# Side-chain swaps in a minibinder for a MarR family regulator

The target was a MarR family DNA-binding transcriptional regulator from the Pseudomonas syringae group.

Target sequence: MLDLKNTADQQRAMEAFFFGYQAFTAKADEMLDKRGFSRVHQRIVFFIARYPGLSVKELLTALGVSKQALNAPLRQLIAMDLVRSTTGQTDKRKRLLELTEEGMKFEHSLRREQVKLLQRVFADAGQAAVDGWMAVNEALGLTLQSSARPTGSDVD

Starting binder: SEEEKKELEELADRLMEWAKLYMKVFLGGDENDEEGQKLYEKLKKKFKERLEEFDKGKSYKEVKRELYDDFQDFVNKIEEEADKR

Computed backbone of the complex, before any changes:
Amino acid sequence: MLDLKNTADQQRAMEAFFFGYQAFTAKADEMLDKRGFSRVHQRIVFFIARYPGLSVKELLTALGVSKQALNAPLRQLIAMDLVRSTTGQTDKRKRLLELTEEGMKFEHSLRREQVKLLQRVFADAGQAAVDGWMAVNEALGLTLQSSARPTGSDVD
Amino acid sequence: SEEEKKELEELADRLMEWAKLYMKVFLGGDENDEEGQKLYEKLKKKFKERLEEFDKGKSYKEVKRELYDDFQDFVNKIEEEADKR
């Protein structure tokens, strides 16, 4: 039984979470690396897929980064024809973002690899473990609700 | 407001266009694909209901969120259908 008053169990729990996440991202990271991309590129295409037509301003809020930190990765995605930027019809100063067909395929392929790993691990671990995993991760996510975590309200 | 209604209608229209692109990319774009077309028509009906809810007083923010949530549910179902094939 895991006891977080015990230093070895603290380390064991932290290692499990750290290496579990590392395994979860490993294939997606490999696919990103082949294109000269990093995790920020995946986060960009993820939010554009979730909220097609979101503005650059809304994307900055969702990512919690400066415009300077966003500009180069976004330009790369546009130059590689994975993201398209258009001018807003109501407000011509707004830059709106959507995935191209290739961008849709790319975003899906990254997410599919992560889902495939989860499906295998969940099948081996059993439903009780999956339920516990969801409960723990949802609780952790709630600790971020006062910060830049994207939600539907952030896009509004 | 009339501006908010116009923005919601424009968003719904664009999401329906992106829905067609997702069907093309993941299901091949066959207009005779019964499962794809069924999902598309359900999404279209849902969007009409959301715009009516706005007309009846539901907030702009809530309706906008619901349009995106309905769209994402559609995309998830398209991807599930593609995985079966």

All structures and binding effects described here were computed, not measured in a laboratory.

## K to R at position 61

We began with K to R at binder position 61, which left predicted binding about the same. Neither side chain, on helix 3, held a steady contact with the target, so the starting binder remained the best design so far.

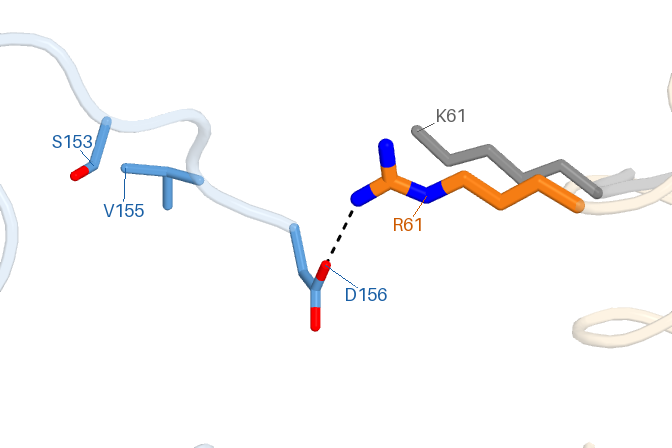
K to R at position 61, with the old side chain gray, the new one orange and target residues S153, V155 and D156 blue. Dashes in these pictures mark polar contacts in a single prediction; the text goes by what most predictions agree on, which may be fewer bonds.

## L to E at position 15, L to V at 21, E to Y at 79

Together, these swaps were predicted to diminish binding sharply, and were dropped. L15 had rested against the target's P52 and L21 against its M104, while E79 had engaged its H108 and R111. The variant could not be placed reliably on the target. Losing hydrophobic cover and a salt bridge at once may explain that, but no swap could be singled out.

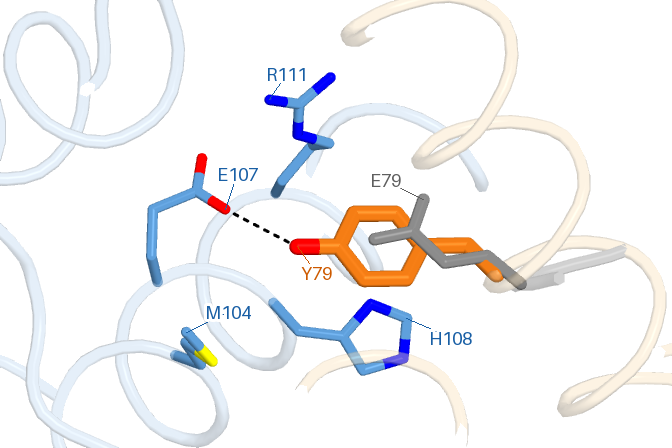
E to Y at position 79, with target residues M104, E107, H108 and R111.

## R to K at position 65

R to K at position 65 made no real difference to predicted binding. Both positive side chains lacked a lasting target partner on this part of helix 3, and R65 stayed.

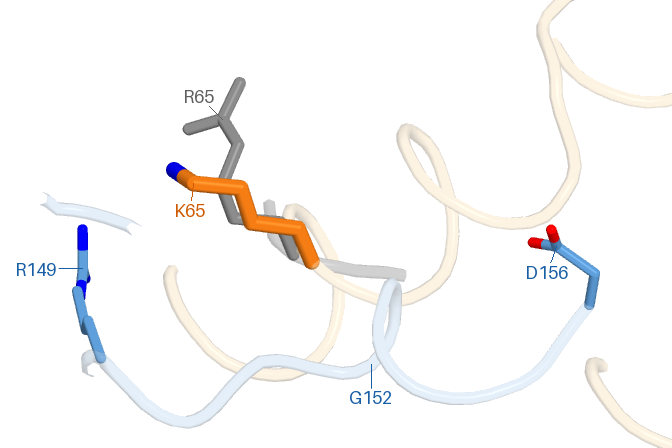
R to K at position 65, with target residues R149, G152 and D156.

## R to S at position 14

The next step, R to S at position 14 on helix 1, was predicted to boost binding and gave a new best design so far. Neither residue touched the target steadily. The binder's F26 picked up contact with the target's M104, but it had also done so in the neutral swap at position 61, so the contacts left the gain unexplained.

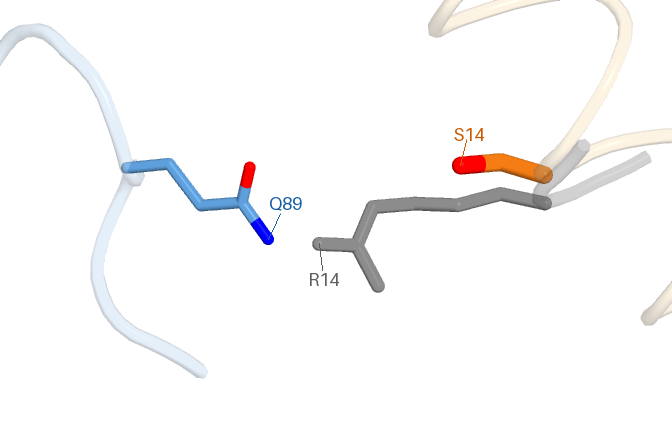
R to S at position 14, with target residue Q89.

## D to S at position 83

Against that new design, D to S at position 83 was predicted to diminish binding. Near the end of helix 3, D83 had grazed the target's H108 and R112. Serine lost that touch, and the binder's E79 lost its hydrogen bond to H108. A negative charge may have suited this basic patch, and we kept D83.

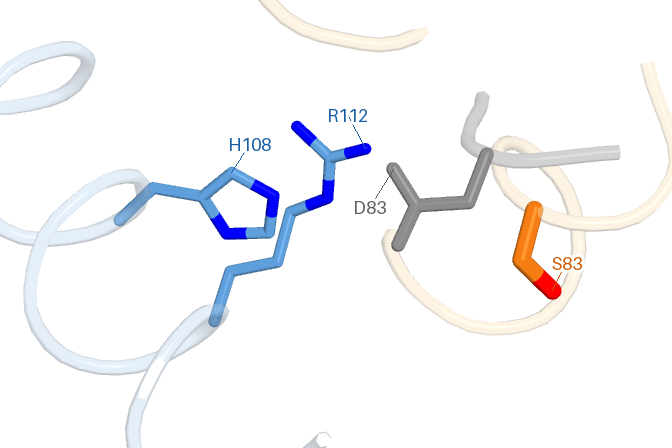
D to S at position 83, with target residues H108 and R112.

## D to S at position 69

Predicted binding also fell with D to S at position 69. This helix 3 aspartate had formed a salt bridge with the target's R50, which short, neutral serine could not replace. Hydrogen bonds from the binder's Y68 to R50 and from E79 to H108 disappeared too. The charge pair probably helped seat the helix, and D69 was retained.

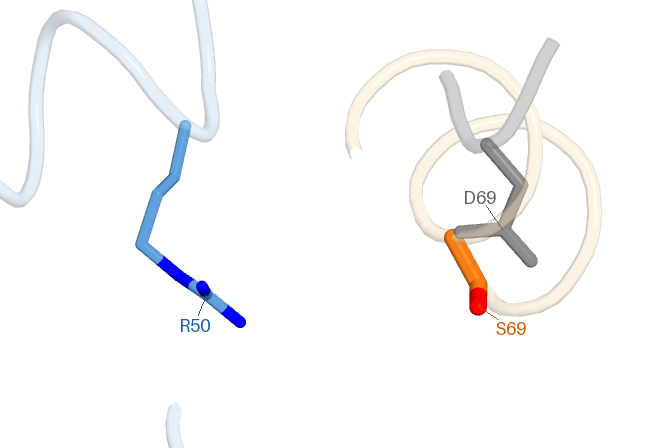
D to S at position 69, with target residue R50.

## Y to W at position 22

Y to W at position 22 was predicted to diminish binding greatly, and was discarded. Both rings lay against the target's M104. The binder's V25 now reached M104 too, while Y68 lost its backbone hydrogen bond to R50. The larger ring may have shifted helix 1, though these modest changes hardly accounted for such a drop.

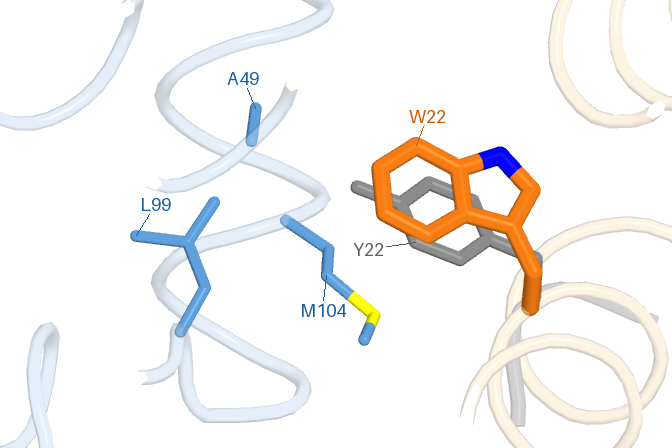
Y to W at position 22, with target residues A49, L99 and M104.

## N to D at position 76

With N to D at position 76, the prediction was diminished binding. The swap added a negative charge to helix 3, but neither residue had a steady target contact to explain the loss. N76 stayed.

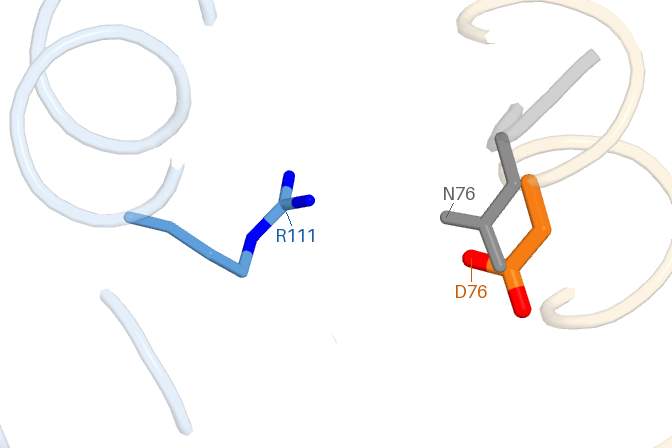
N to D at position 76, with target residue R111.

## W to Q at position 18

W to Q at position 18 was predicted to boost binding, and we carried it forward. On helix 1, tryptophan had covered the target's P52, G53 and E98 and hydrogen bonded to E98. Glutamine still touched P52 and E98, but bonded to the backbone of L99 instead.

The binder's Y68 lost its bond to R50, while E10 gained hydrogen bonds to the target's backbone at Q89 and T90. Perhaps the slimmer side chain let the helix settle against that loop.

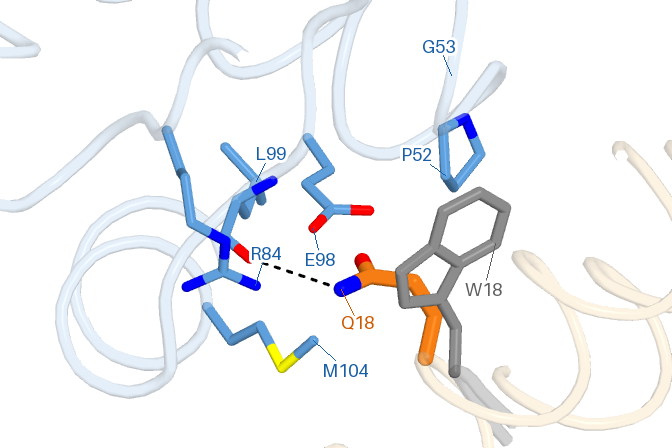
W to Q at position 18, with target residues P52, G53, R84, E98, L99 and M104.

## F to Y at position 71

Predicted binding held level after F to Y at position 71. Either ring on helix 3 packed against the target's P52, and the added hydroxyl found no target partner. The binder's Y68 regained its bond to R50 and E3 leaned on T90, with no evident benefit. We stayed with F71.

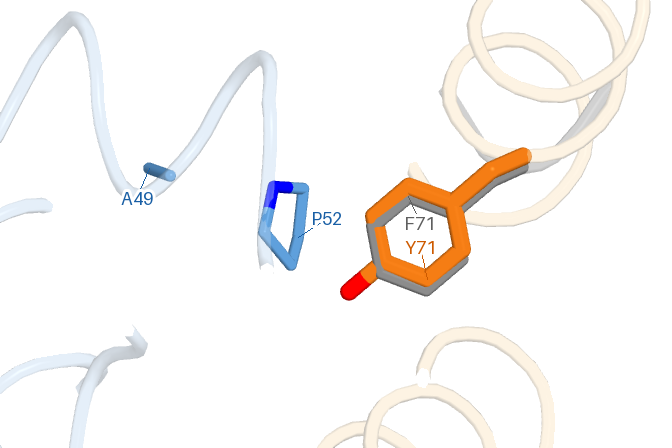
F to Y at position 71, with target residues A49 and P52.

## Q to E at position 18, Y to F at 22, Y to F at 68

This combination was predicted to diminish binding severely, and was set aside. E18 gained a salt bridge with the target's R84, but lost the L99 backbone bond and brought negative charge close to E98. F22 still met M104. F68 still lay against Y51 and P52, but lost the hydrogen bond to the P52 backbone. Repulsion and missing hydrogen bonds were plausible causes, though this step could not separate them.

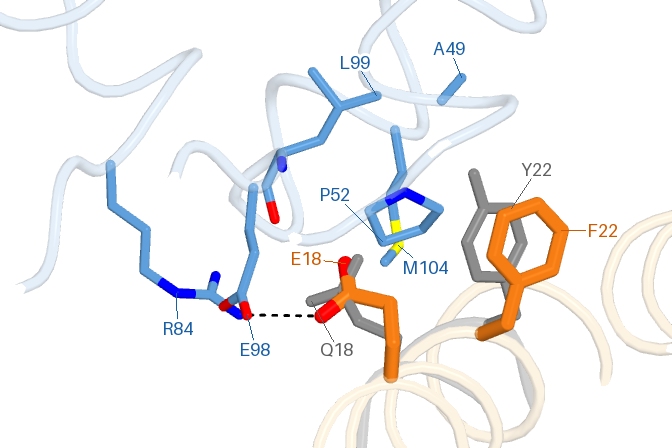
Q to E at position 18 and Y to F at 22, with target residues A49, P52, R84, E98, L99 and M104.

## E to L at position 3, S to R at 14, L to I at 39

These swaps were jointly predicted to boost binding, producing a new best design so far. Position 3 only brushed the target's T90 either way, and position 39, on helix 2, made no steady target contact.

S14 had only skimmed the target's E98. The restored arginine formed a salt bridge with E98, lay along L96, and hydrogen bonded to T86 and the T87 backbone. The binder's Q72 also gained bonds to the backbone of A49 and R50.

Why had arginine found no partner earlier? Possibly W18, one helical turn away and bonded to E98, had been in its way. R14 was the likeliest contributor here, but it was not tested apart from the other swaps.

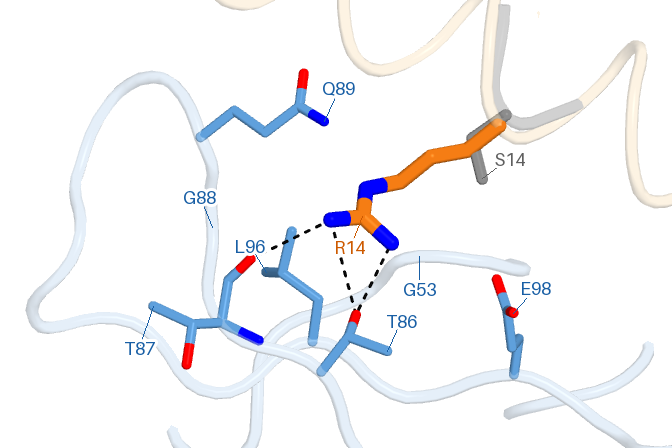
S to R at position 14, with target residues G53, T86, T87, G88, Q89, L96 and E98.

## Q to M at position 72

Q to M at position 72 had little effect on predicted binding. Methionine kept helix 3 in contact with the target's R50 but gave up the backbone hydrogen bonds to A49 and R50, suggesting that these were dispensable. Q72 remained.

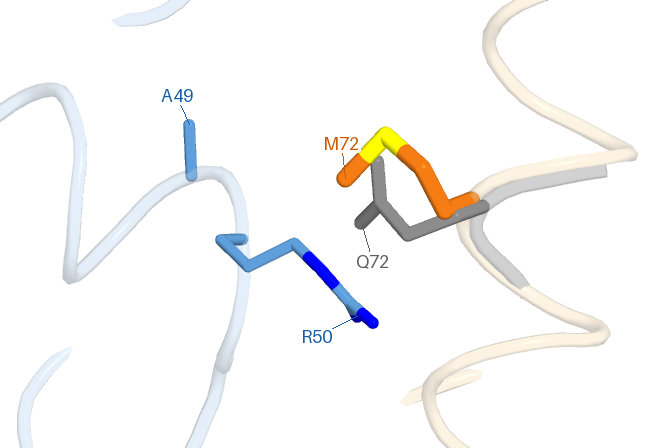
Q to M at position 72, with target residues A49 and R50.

## K to A at position 61

Trimming K to A at position 61 left predicted binding essentially unchanged. As with arginine earlier, there was no steady target contact before or after, and K61 was kept.

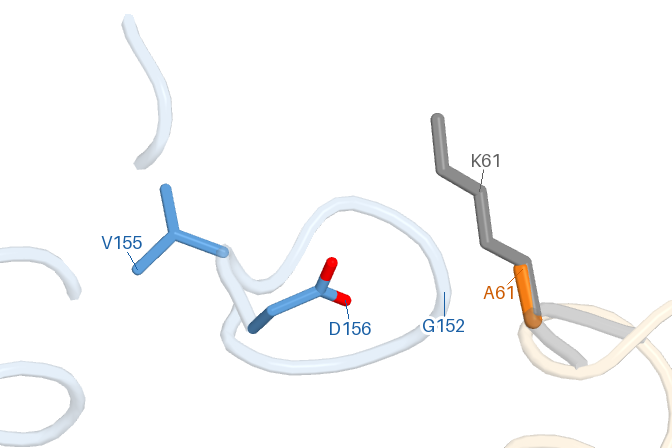
K to A at position 61, with target residues G152, V155 and D156.

## E to Y at position 7, V to I at 25, E to K at 79

A steep loss of binding was predicted for these swaps, so none was adopted. On helix 1, Y7 spread across the target's T90, D91, K94, D154 and V155, but forfeited the salt bridge with K94. I25 added M104 to valine's contacts with E101 and K105. K79 still bonded to H108, but set a positive charge beside R111, where glutamate had formed a salt bridge. Broader packing apparently could not offset the poorer charge pairing, though the blame could not be divided.

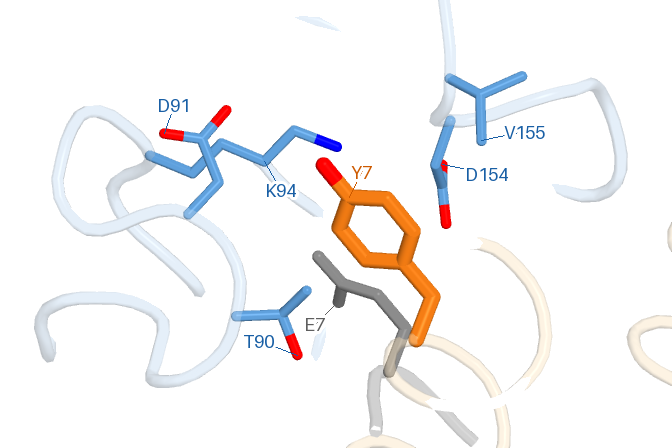
E to Y at position 7, with target residues T90, D91, K94, D154 and V155.

## The resulting design

The best design overall carried E to L at position 3, W to Q at 18 and L to I at 39, with position 14 back at arginine. It was predicted to bind far better than the starting binder, with a confidently modelled interface.

Final binder: SELEKKELEELADRLMEQAKLYMKVFLGGDENDEEGQKIYEKLKKKFKERLEEFDKGKSYKEVKRELYDDFQDFVNKIEEEADKR

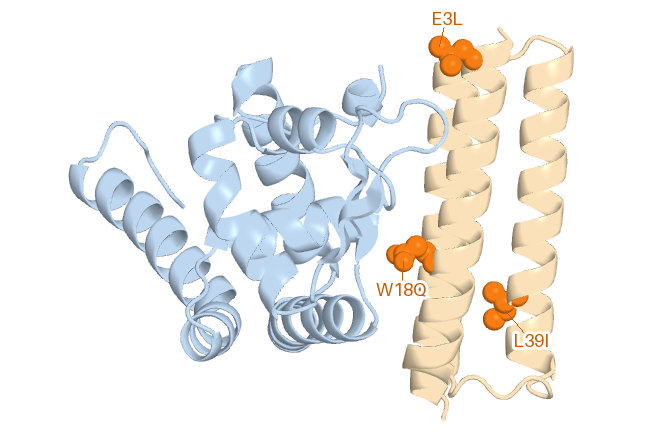
The whole final complex, with the target pale blue, the binder pale orange and the side chains that differ from the start as orange spheres.

## What this target wanted

The predictions favored hydrophobic cover at two sites. The binder's L15, Y68 and F71 gathered around the target's P52, with Y68 also bonding to its backbone. L21, Y22, V25 and F26 lay along the target helix bearing M104. Position 71 accepted either phenylalanine or tyrosine, while tryptophan was disfavored at 22.

At position 18, they favored neutral, polar glutamine over tryptophan. Alongside it, R14 reached the target's E98, and E10 bonded to the loop at Q89 and T90.

They also favored matched charges: acidic binder residues at 7, 69, 79 and 83, facing the target's K94, R50, R111 and R112 respectively. Single swaps supported this at 69 and 83. The binder's K24 and K64 paired with E101 and E58 but were never varied, while positions 61, 65 and 72 tolerated the swaps tried.

The changes to avoid, by these predictions, were removing those acids, introducing aspartate at 76 and, more tentatively, placing like charges beside the target's E98 or R111.